# Side-chain swaps in a minibinder against UPF0122 protein D3P08_15680

A lone phenylalanine supplied the only aromatic ring in a mostly helical site on UPF0122 protein D3P08_15680, from Paenibacillaceae. This protein was the target for a two-helix minibinder of 68 residues. All structures and binding effects described here were computed, not measured.

Target sequence: MKENEPDALARTTRINLLFDFYESLLTEKQRTILTYYYHDDFSLGEIASEFGISRQAVYDNIKRAEGALESYEEKLSLLEKHERLMRLADKLEQDVNAIVTNEWDKRSLIEAIGQFRAAEGTAKEGGESSWQHLKA

Starting binder sequence: SMEGRRLMLQVKALLERGIENLKEKLARLEAEYKKAGSEKVKKQIEKTKEKLKRYKEGLETAKEILRN

Predicted starting complex, target first:
Amino acid sequence: MKENEPDALARTTRINLLFDFYESLLTEKQRTILTYYYHDDFSLGEIASEFGISRQAVYDNIKRAEGALESYEEKLSLLEKHERLMRLADKLEQDVNAIVTNEWDKRSLIEAIGQFRAAEGTAKEGGESSWQHLKA
Amino acid sequence: SMEGRRLMLQVKALLERGIENLKEKLARLEAEYKKAGSEKVKKQIEKTKEKLKRYKEGLETAKEILRN
Repeated sequence: MKENEPDALARTTRINLLFDFYESLLTEKQRTILTYYYHDDFSLGEIASEFGISRQAVYDNIKRAEGALESYEEKLSLLEKHERLMRLADKLEQDVNAIVTNEWDKRSLIEAIGQFRAAEGTAKEGGESSWQHLKA
Repeated sequence: SMEGRRLMLQVKALLERGIENLKEKLARLEAEYKKAGSEKVKKQIEKTKEKLKRYKEGLETAKEILRN
């Protein structure tokens, strides 16, 4: 049933976003193995060699860690809420651009909305702070 | 986030100030229309009401953001 590369990319993107929100709730082992697999791009074999366990055991550990992330999201919805806030900010920006005719008011509002989006994205994705977060 | 919330409160305040300014303008225009019945003033009233409606819609979106 696996179709193509876009589905795998979407899954990887989702797991990385969940990791950004929930890494502090993972065990050290779960955090380490997901970092190797998703951030450092280690293969199952490379991780297996590093930990002295089988490839199957690595795979099982990755799936268990991913399940933990999904379980936290099911209970806390931090990613869903973040995505909802970004959609609302986009809508507000579009409405201001279309509705507000005073250029001074429009520019002030658009600037404030953009700063809001950057402040919320800085913690999770995008921008210079996001680059520093990824490197760390 | 605390910073994001603070910035959205600024957006809300700007929209609220705009709404108050439009209400004051509308009150002046309505009083002028009562005195003279000018078609020009009537058109200004309609434009001001439309702007007010749009600002109120934006304010509701900002409030929804703040509820999260």

Each variant was made by swapping residues in the best binder so far, the incumbent, and was then compared with it. The starting design, the first incumbent, could not be placed reliably on the target.

## Isoleucine in place of Met8

Isoleucine in place of Met8 left predicted binding about where it was. The swap put a branched hydrophobic side chain where the binder's first helix had carried a flexible one. Neither version had a dependable pose, so there were no contacts to compare, and the starting design stayed.

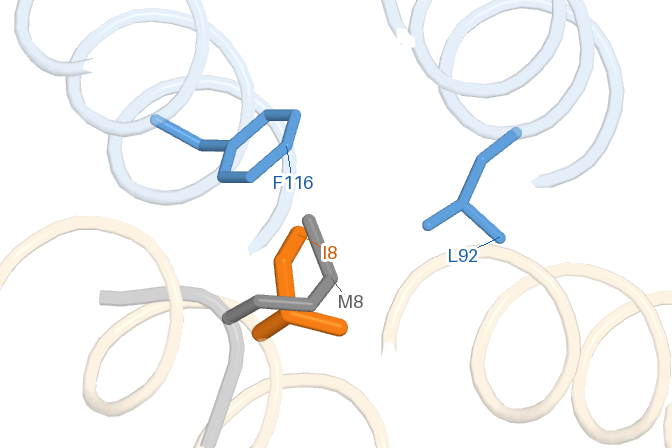
Isoleucine (orange) in place of binder Met8 (gray), with target Leu92 and Phe116 (blue). Each close-up shows one of several predicted models, with close polar atoms joined by dashes; only those that persist from model to model count as bonds in the text.

## Glutamine in place of Gly58

Glutamine in place of Gly58 made for a looser predicted binder and was dropped. It added a polar side chain to the second helix, but with the binder's placement uncertain before and after, contacts could not explain the decline.

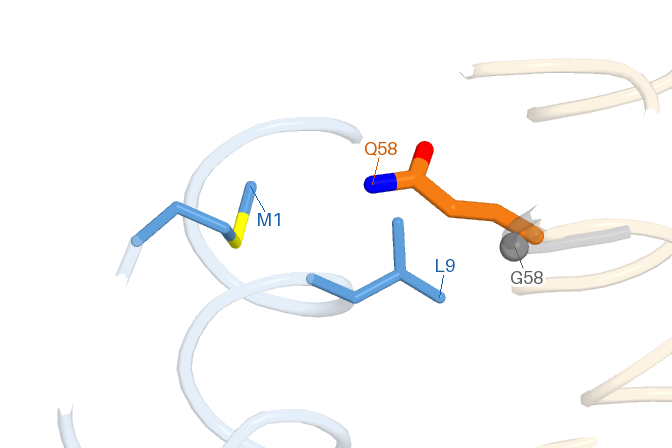
Glutamine in place of Gly58, with the old binder laid onto the new pose beside target Met1 and Leu9.

## Glutamine in place of Asn68

With glutamine in place of Asn68, the complex was predicted to form about as readily. The binder's last residue kept its amide and grew by one carbon. The pose remained unresolved, and the swap was not kept.

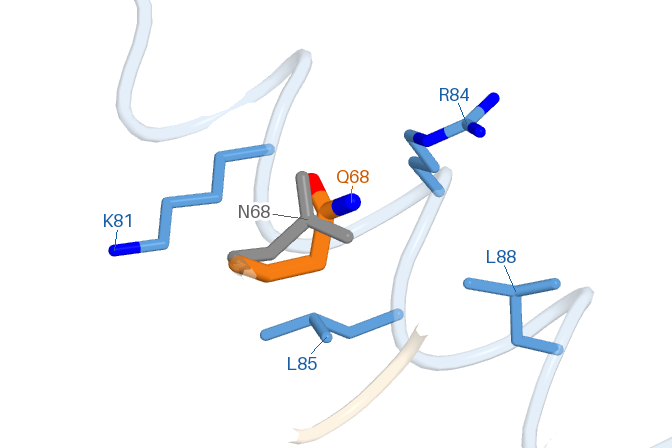
Glutamine in place of Asn68, with target Lys81, Arg84, Leu85 and Leu88.

## Valine in place of Asn68

In the modelled complex, the variant with valine in place of Asn68 bound far more favorably than the incumbent. The binder now had a credible pose, with Val68 nestled against target Lys81, Arg84 and Leu85. Lysine and arginine carry their charges on hydrocarbon stems, which, together with the leucine, plausibly offered a ledge for a small hydrophobic group. This variant became the incumbent.

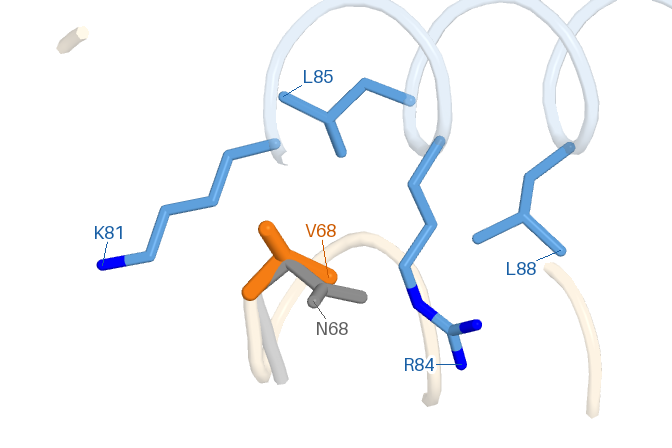
Valine in place of Asn68, with target Lys81, Arg84, Leu85 and Leu88.

## Leucine in place of Val11 and methionine in place of Arg54

Leucine in place of Val11 with methionine in place of Arg54 was worth a look, because it severely impaired predicted binding. Val11 had rested on target Leu109 and Ala112, and Arg54, in the second helix, on target Ile99. Afterward no reliable pose remained. Leucine may have fitted poorly, or the arginine may have been missed, but the effects could not be separated. Both swaps were discarded.

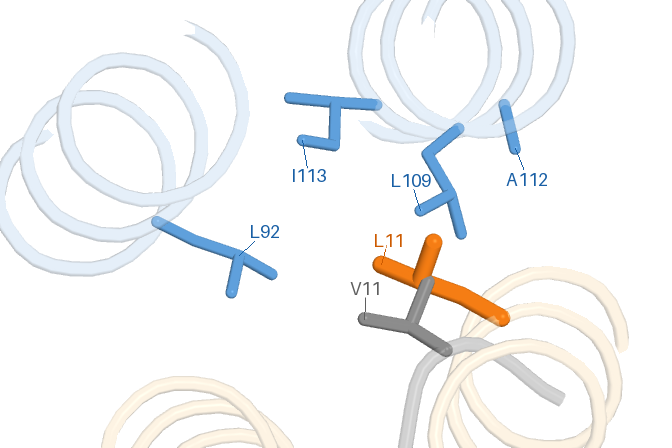
Leucine in place of Val11, with target Leu92, Leu109, Ala112 and Ile113.

## Aspartate in place of Glu64

Aspartate in place of Glu64 was expected to make the binder looser. Glu64, late in the second helix, had formed a salt bridge with target Arg84 and leaned on target Leu88, whereas the variant's placement was uncertain. Aspartate keeps the charge but is one carbon shorter, which suggested that reach mattered. Glu64 stayed.

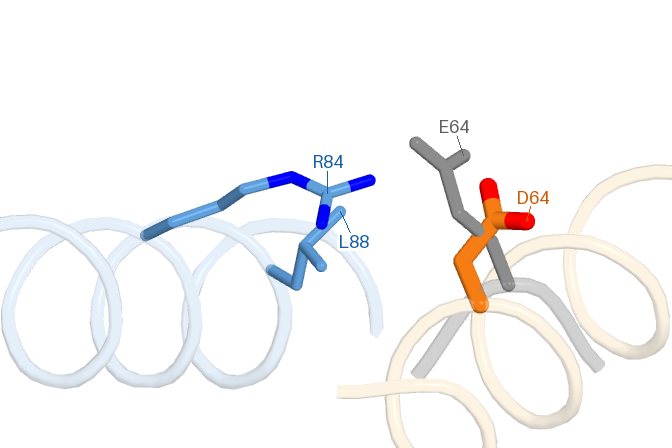
Aspartate in place of Glu64, with target Arg84 and Leu88.

## Isoleucine in place of Val11

With isoleucine in place of Val11, the modelled complex formed about as readily. The larger side chain kept target Ala112 and exchanged target Leu109 for Ile113. Binder Thr61 gained a hydrogen bond to target Lys91, but binder Glu57 approached the like-charged target Asp95, and packing was lost at target Phe116, Ser108 and Val100. Gains and losses may have cancelled, and the incumbent held.

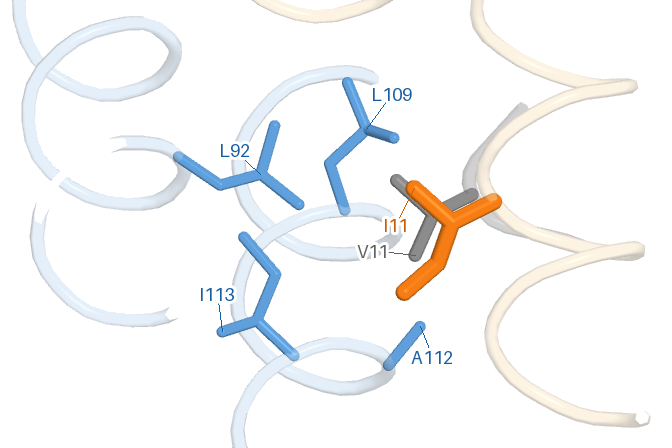
Isoleucine in place of Val11, with target Leu92, Leu109, Ala112 and Ile113.

## Alanine in place of Glu64

The variant with alanine in place of Glu64 was computed to bind less favorably and was set aside. A methyl group could not reproduce the salt bridge to target Arg84 and offered less surface for target Leu88, and the pose again became doubtful. Taken with the aspartate result, this pointed to a need for glutamate's length, probably along with its charge.

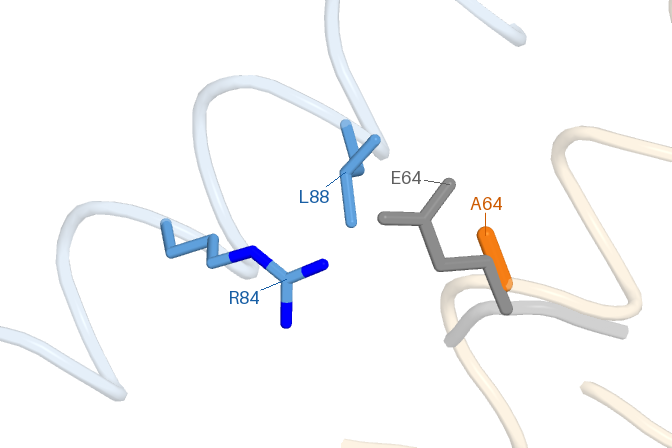
Alanine in place of Glu64, with target Arg84 and Leu88.

## Phenylalanine in place of Met8 and lysine in place of Leu14

Phenylalanine in place of Met8 with lysine in place of Leu14 deserved attention, because it sharply weakened predicted binding. Met8 had lain against target Leu92 and Phe116, and Leu14 against target Ser108 and Leu109. The variant had no trustworthy pose and was rejected. A rigid ring may have crowded the first patch, or a charge may have disrupted the second, though neither swap was tested alone.

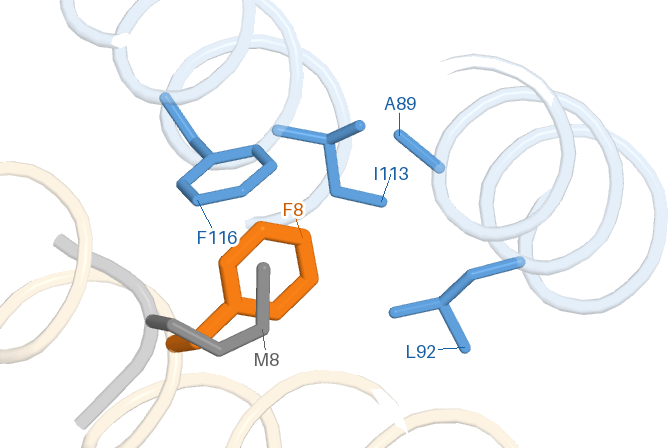
Phenylalanine in place of Met8, with target Ala89, Leu92, Ile113 and Phe116.

## Isoleucine in place of Leu7 and tyrosine in place of Arg54

Isoleucine in place of Leu7 with tyrosine in place of Arg54 gave a tighter predicted binder. In the first helix, Ile7 kept leucine's contacts with target Gln115 and Phe116 and added Ala112. Tyr54 lay against target Asp95 and Ala98, whereas arginine had met Ile99.

The new packing apparently outweighed some costs: binder Glu57 moved near the negative target Asp95, and binder Leu14 and Tyr55 lost touch with target Ser108 and Val100, respectively. Neither swap could be credited alone, and both passed into the new incumbent.

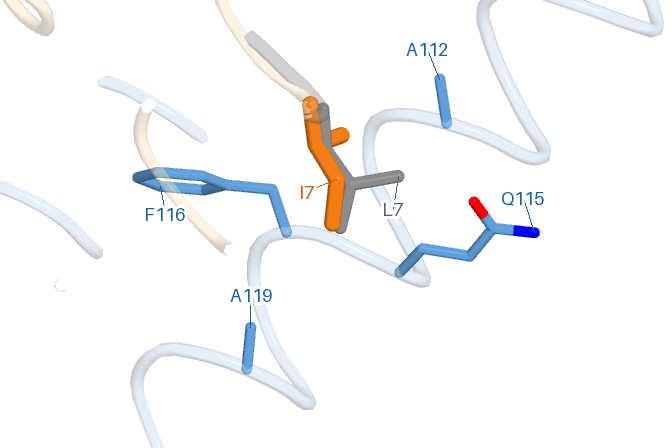
Isoleucine in place of Leu7, with target Ala112, Gln115, Phe116 and Ala119.

## Asparagine in place of Val68

With asparagine in place of Val68, the complex was predicted to form less readily. This time asparagine had a defined position, touching target Leu85 and making a backbone hydrogen bond to target Lys81 and another hydrogen bond to target Arg84. Exposed hydrogen bonds compete with water, which may be why they did not match valine's packing on the same residues. Val68 stayed.

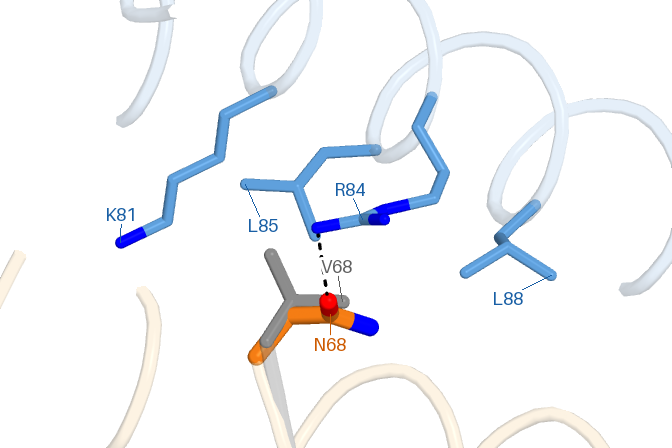
Asparagine in place of Val68, with target Lys81, Arg84, Leu85 and Leu88.

## Histidine in place of Gly18

In the calculations, the variant with histidine in place of Gly18 bound about as favorably as the incumbent. Glycine, in the first helix, had only grazed target Asp105, while histidine rested against it. The added contact brought no evident benefit and was not carried forward.

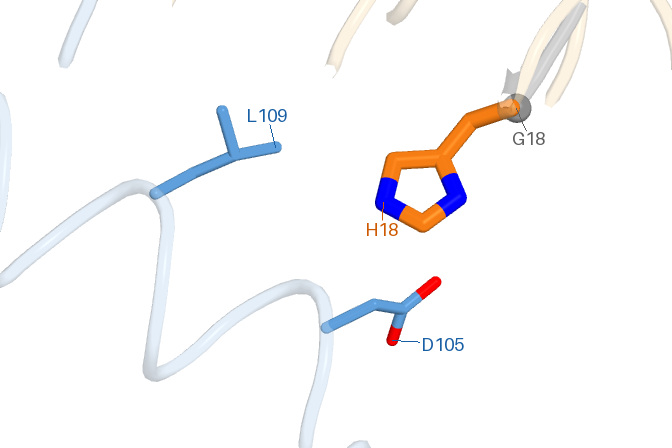
Histidine in place of Gly18, with target Asp105 and Leu109.

## Glutamate in place of Thr61

Glutamate in place of Thr61 was instructive, because it hardly moved predicted binding. Threonine had sat against target Leu88 and Leu92. Glutamate kept Leu92 and met target Lys91 through packing and a salt bridge, but also came near target Asp95, while packing shifted elsewhere. Repulsion from the aspartate may have offset attraction to the lysine. Thr61 remained.

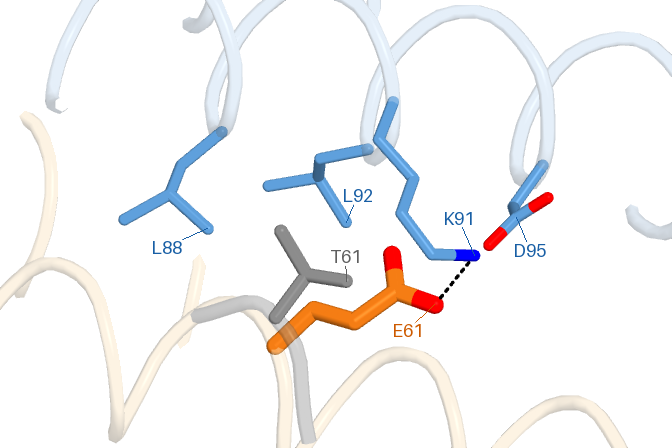
Glutamate in place of Thr61, with target Leu88, Lys91, Leu92 and Asp95.

## Methionine in place of Gly58

Methionine in place of Gly58 was predicted to make the binder far tighter. Glycine had scarcely reached target Leu92 and Asp95, whereas methionine pressed against both and extended to Val96 and Ile99. Binder Tyr54 shifted from target Ala98 to Ile99, binder Tyr55 regained target Val100, and binder Glu57 no longer sat close to target Asp95.

Methionine probably filled a largely hydrophobic gap. Glutamine's earlier decline hinted that size alone was insufficient, although it was tested in a different background. This variant became the incumbent.

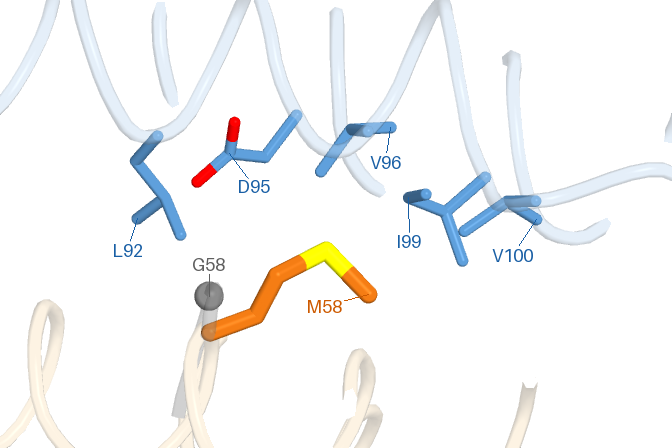
Methionine in place of Gly58, with target Leu92, Asp95, Val96, Ile99 and Val100.

## Arginine in place of Tyr55 and glycine in place of Glu64

With arginine in place of Tyr55 and glycine in place of Glu64, the modelled complex formed less readily. Arg55 traded tyrosine's packing on target Ile99 and Val100 for a salt bridge to target Asp105. Gly64 lost the bridge to target Arg84 and only brushed Leu88, while binder Met58 picked up target Val100. The earlier swaps at position 64 made glycine a plausible cause, without clearing arginine. Neither was kept.

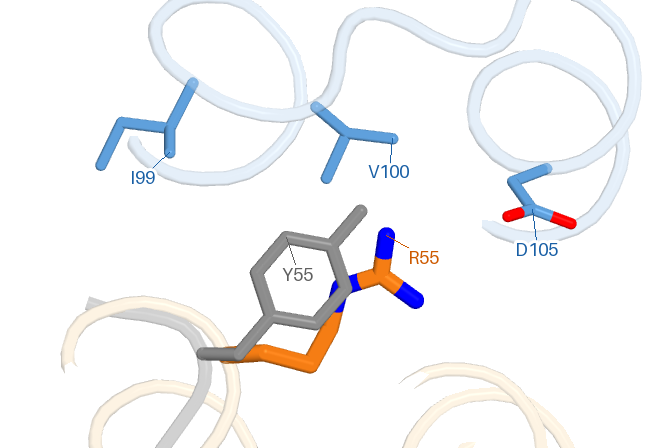
Arginine in place of Tyr55, with target Ile99, Val100 and Asp105.

## Glutamate in place of Arg5

The variant with glutamate in place of Arg5 was computed to bind about as favorably as the incumbent. Either side chain, early in the first helix, made only glancing contact with target Glu120. The position seemed too peripheral for a charge reversal to matter, and Arg5 stayed.

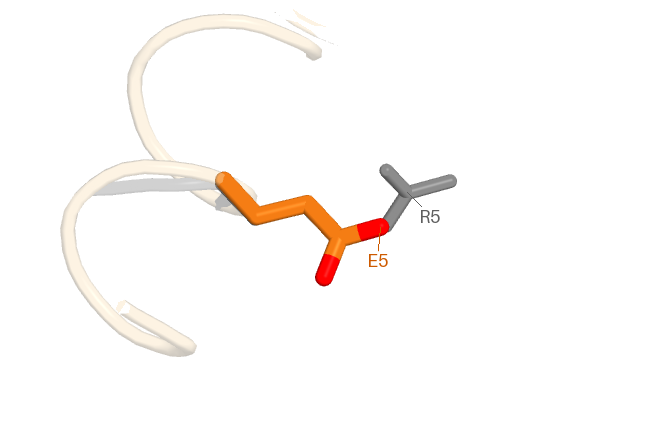
Glutamate in place of Arg5, with no target residue near enough to be drawn.

## Valine in place of Leu14

Valine in place of Leu14 merited a look, because it left predicted binding essentially unchanged. The smaller side chain still reached target Leu109, which binder Val11 now touched too, and binder Met58 gained target Val100. Small adjustments apparently made up for the lost bulk. The incumbent stood.

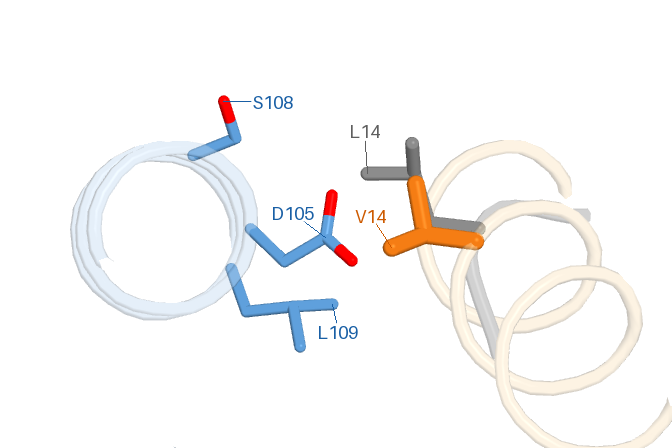
Valine in place of Leu14, with target Asp105, Ser108 and Leu109.

## Phenylalanine in place of Lys51

Phenylalanine in place of Lys51 was expected to make the binder neither tighter nor looser. This second-helix position gave up a hydrogen bond to Thr101, in a target loop, for packing against target Ile99. The exchange appeared even, and Lys51 was retained.

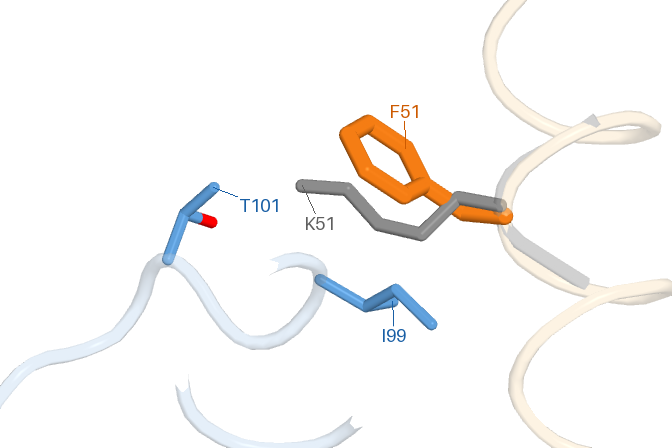
Phenylalanine in place of Lys51, with target Ile99 and Thr101.

## The final design and what the target favored

The best design was the incumbent carrying Ile7, Tyr54, Met58 and Val68. It had a confidently modelled interface and far better predicted binding than the start.

Final binder sequence: SMEGRRIMLQVKALLERGIENLKEKLARLEAEYKKAGSEKVKKQIEKTKEKLKYYKEMLETAKEILRV

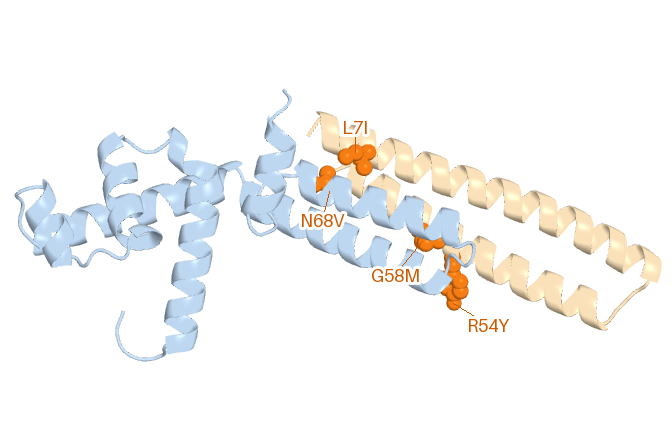
The whole final complex, with the target pale blue, the binder pale orange and the side chains that differ from the start as orange spheres.

The predictions favored a hydrophobic face spread over both binder helices. The clearest gains came from a long, flexible nonpolar side chain at position 58, against target Leu92, Val96 and Ile99, and a small branched one at position 68, against target Lys81, Arg84 and Leu85. Binder Ile7, Met8 and Ile65 surrounded target Phe116, while Tyr54 and Tyr55 covered target Ile99, though Ile7 and Tyr54 were supported only as a pair. Aliphatic residues suited the rest of the first helix's contact face: valine or isoleucine at 11, and leucine or valine at 14. At position 64, the preference was for glutamate, long enough to reach target Arg84.

The predictions argued against shortening Glu64, against amides at 68 and, more tentatively, against glutamine at 58. They also disfavored three binder pairings: Leu11 with Met54, Phe8 with Lys14, and Arg55 with Gly64. New contacts at positions 18, 51 and 61 brought no clear advantage, so the computed results favored covering the target's hydrophobic surface with well-fitted side chains over simply adding contacts.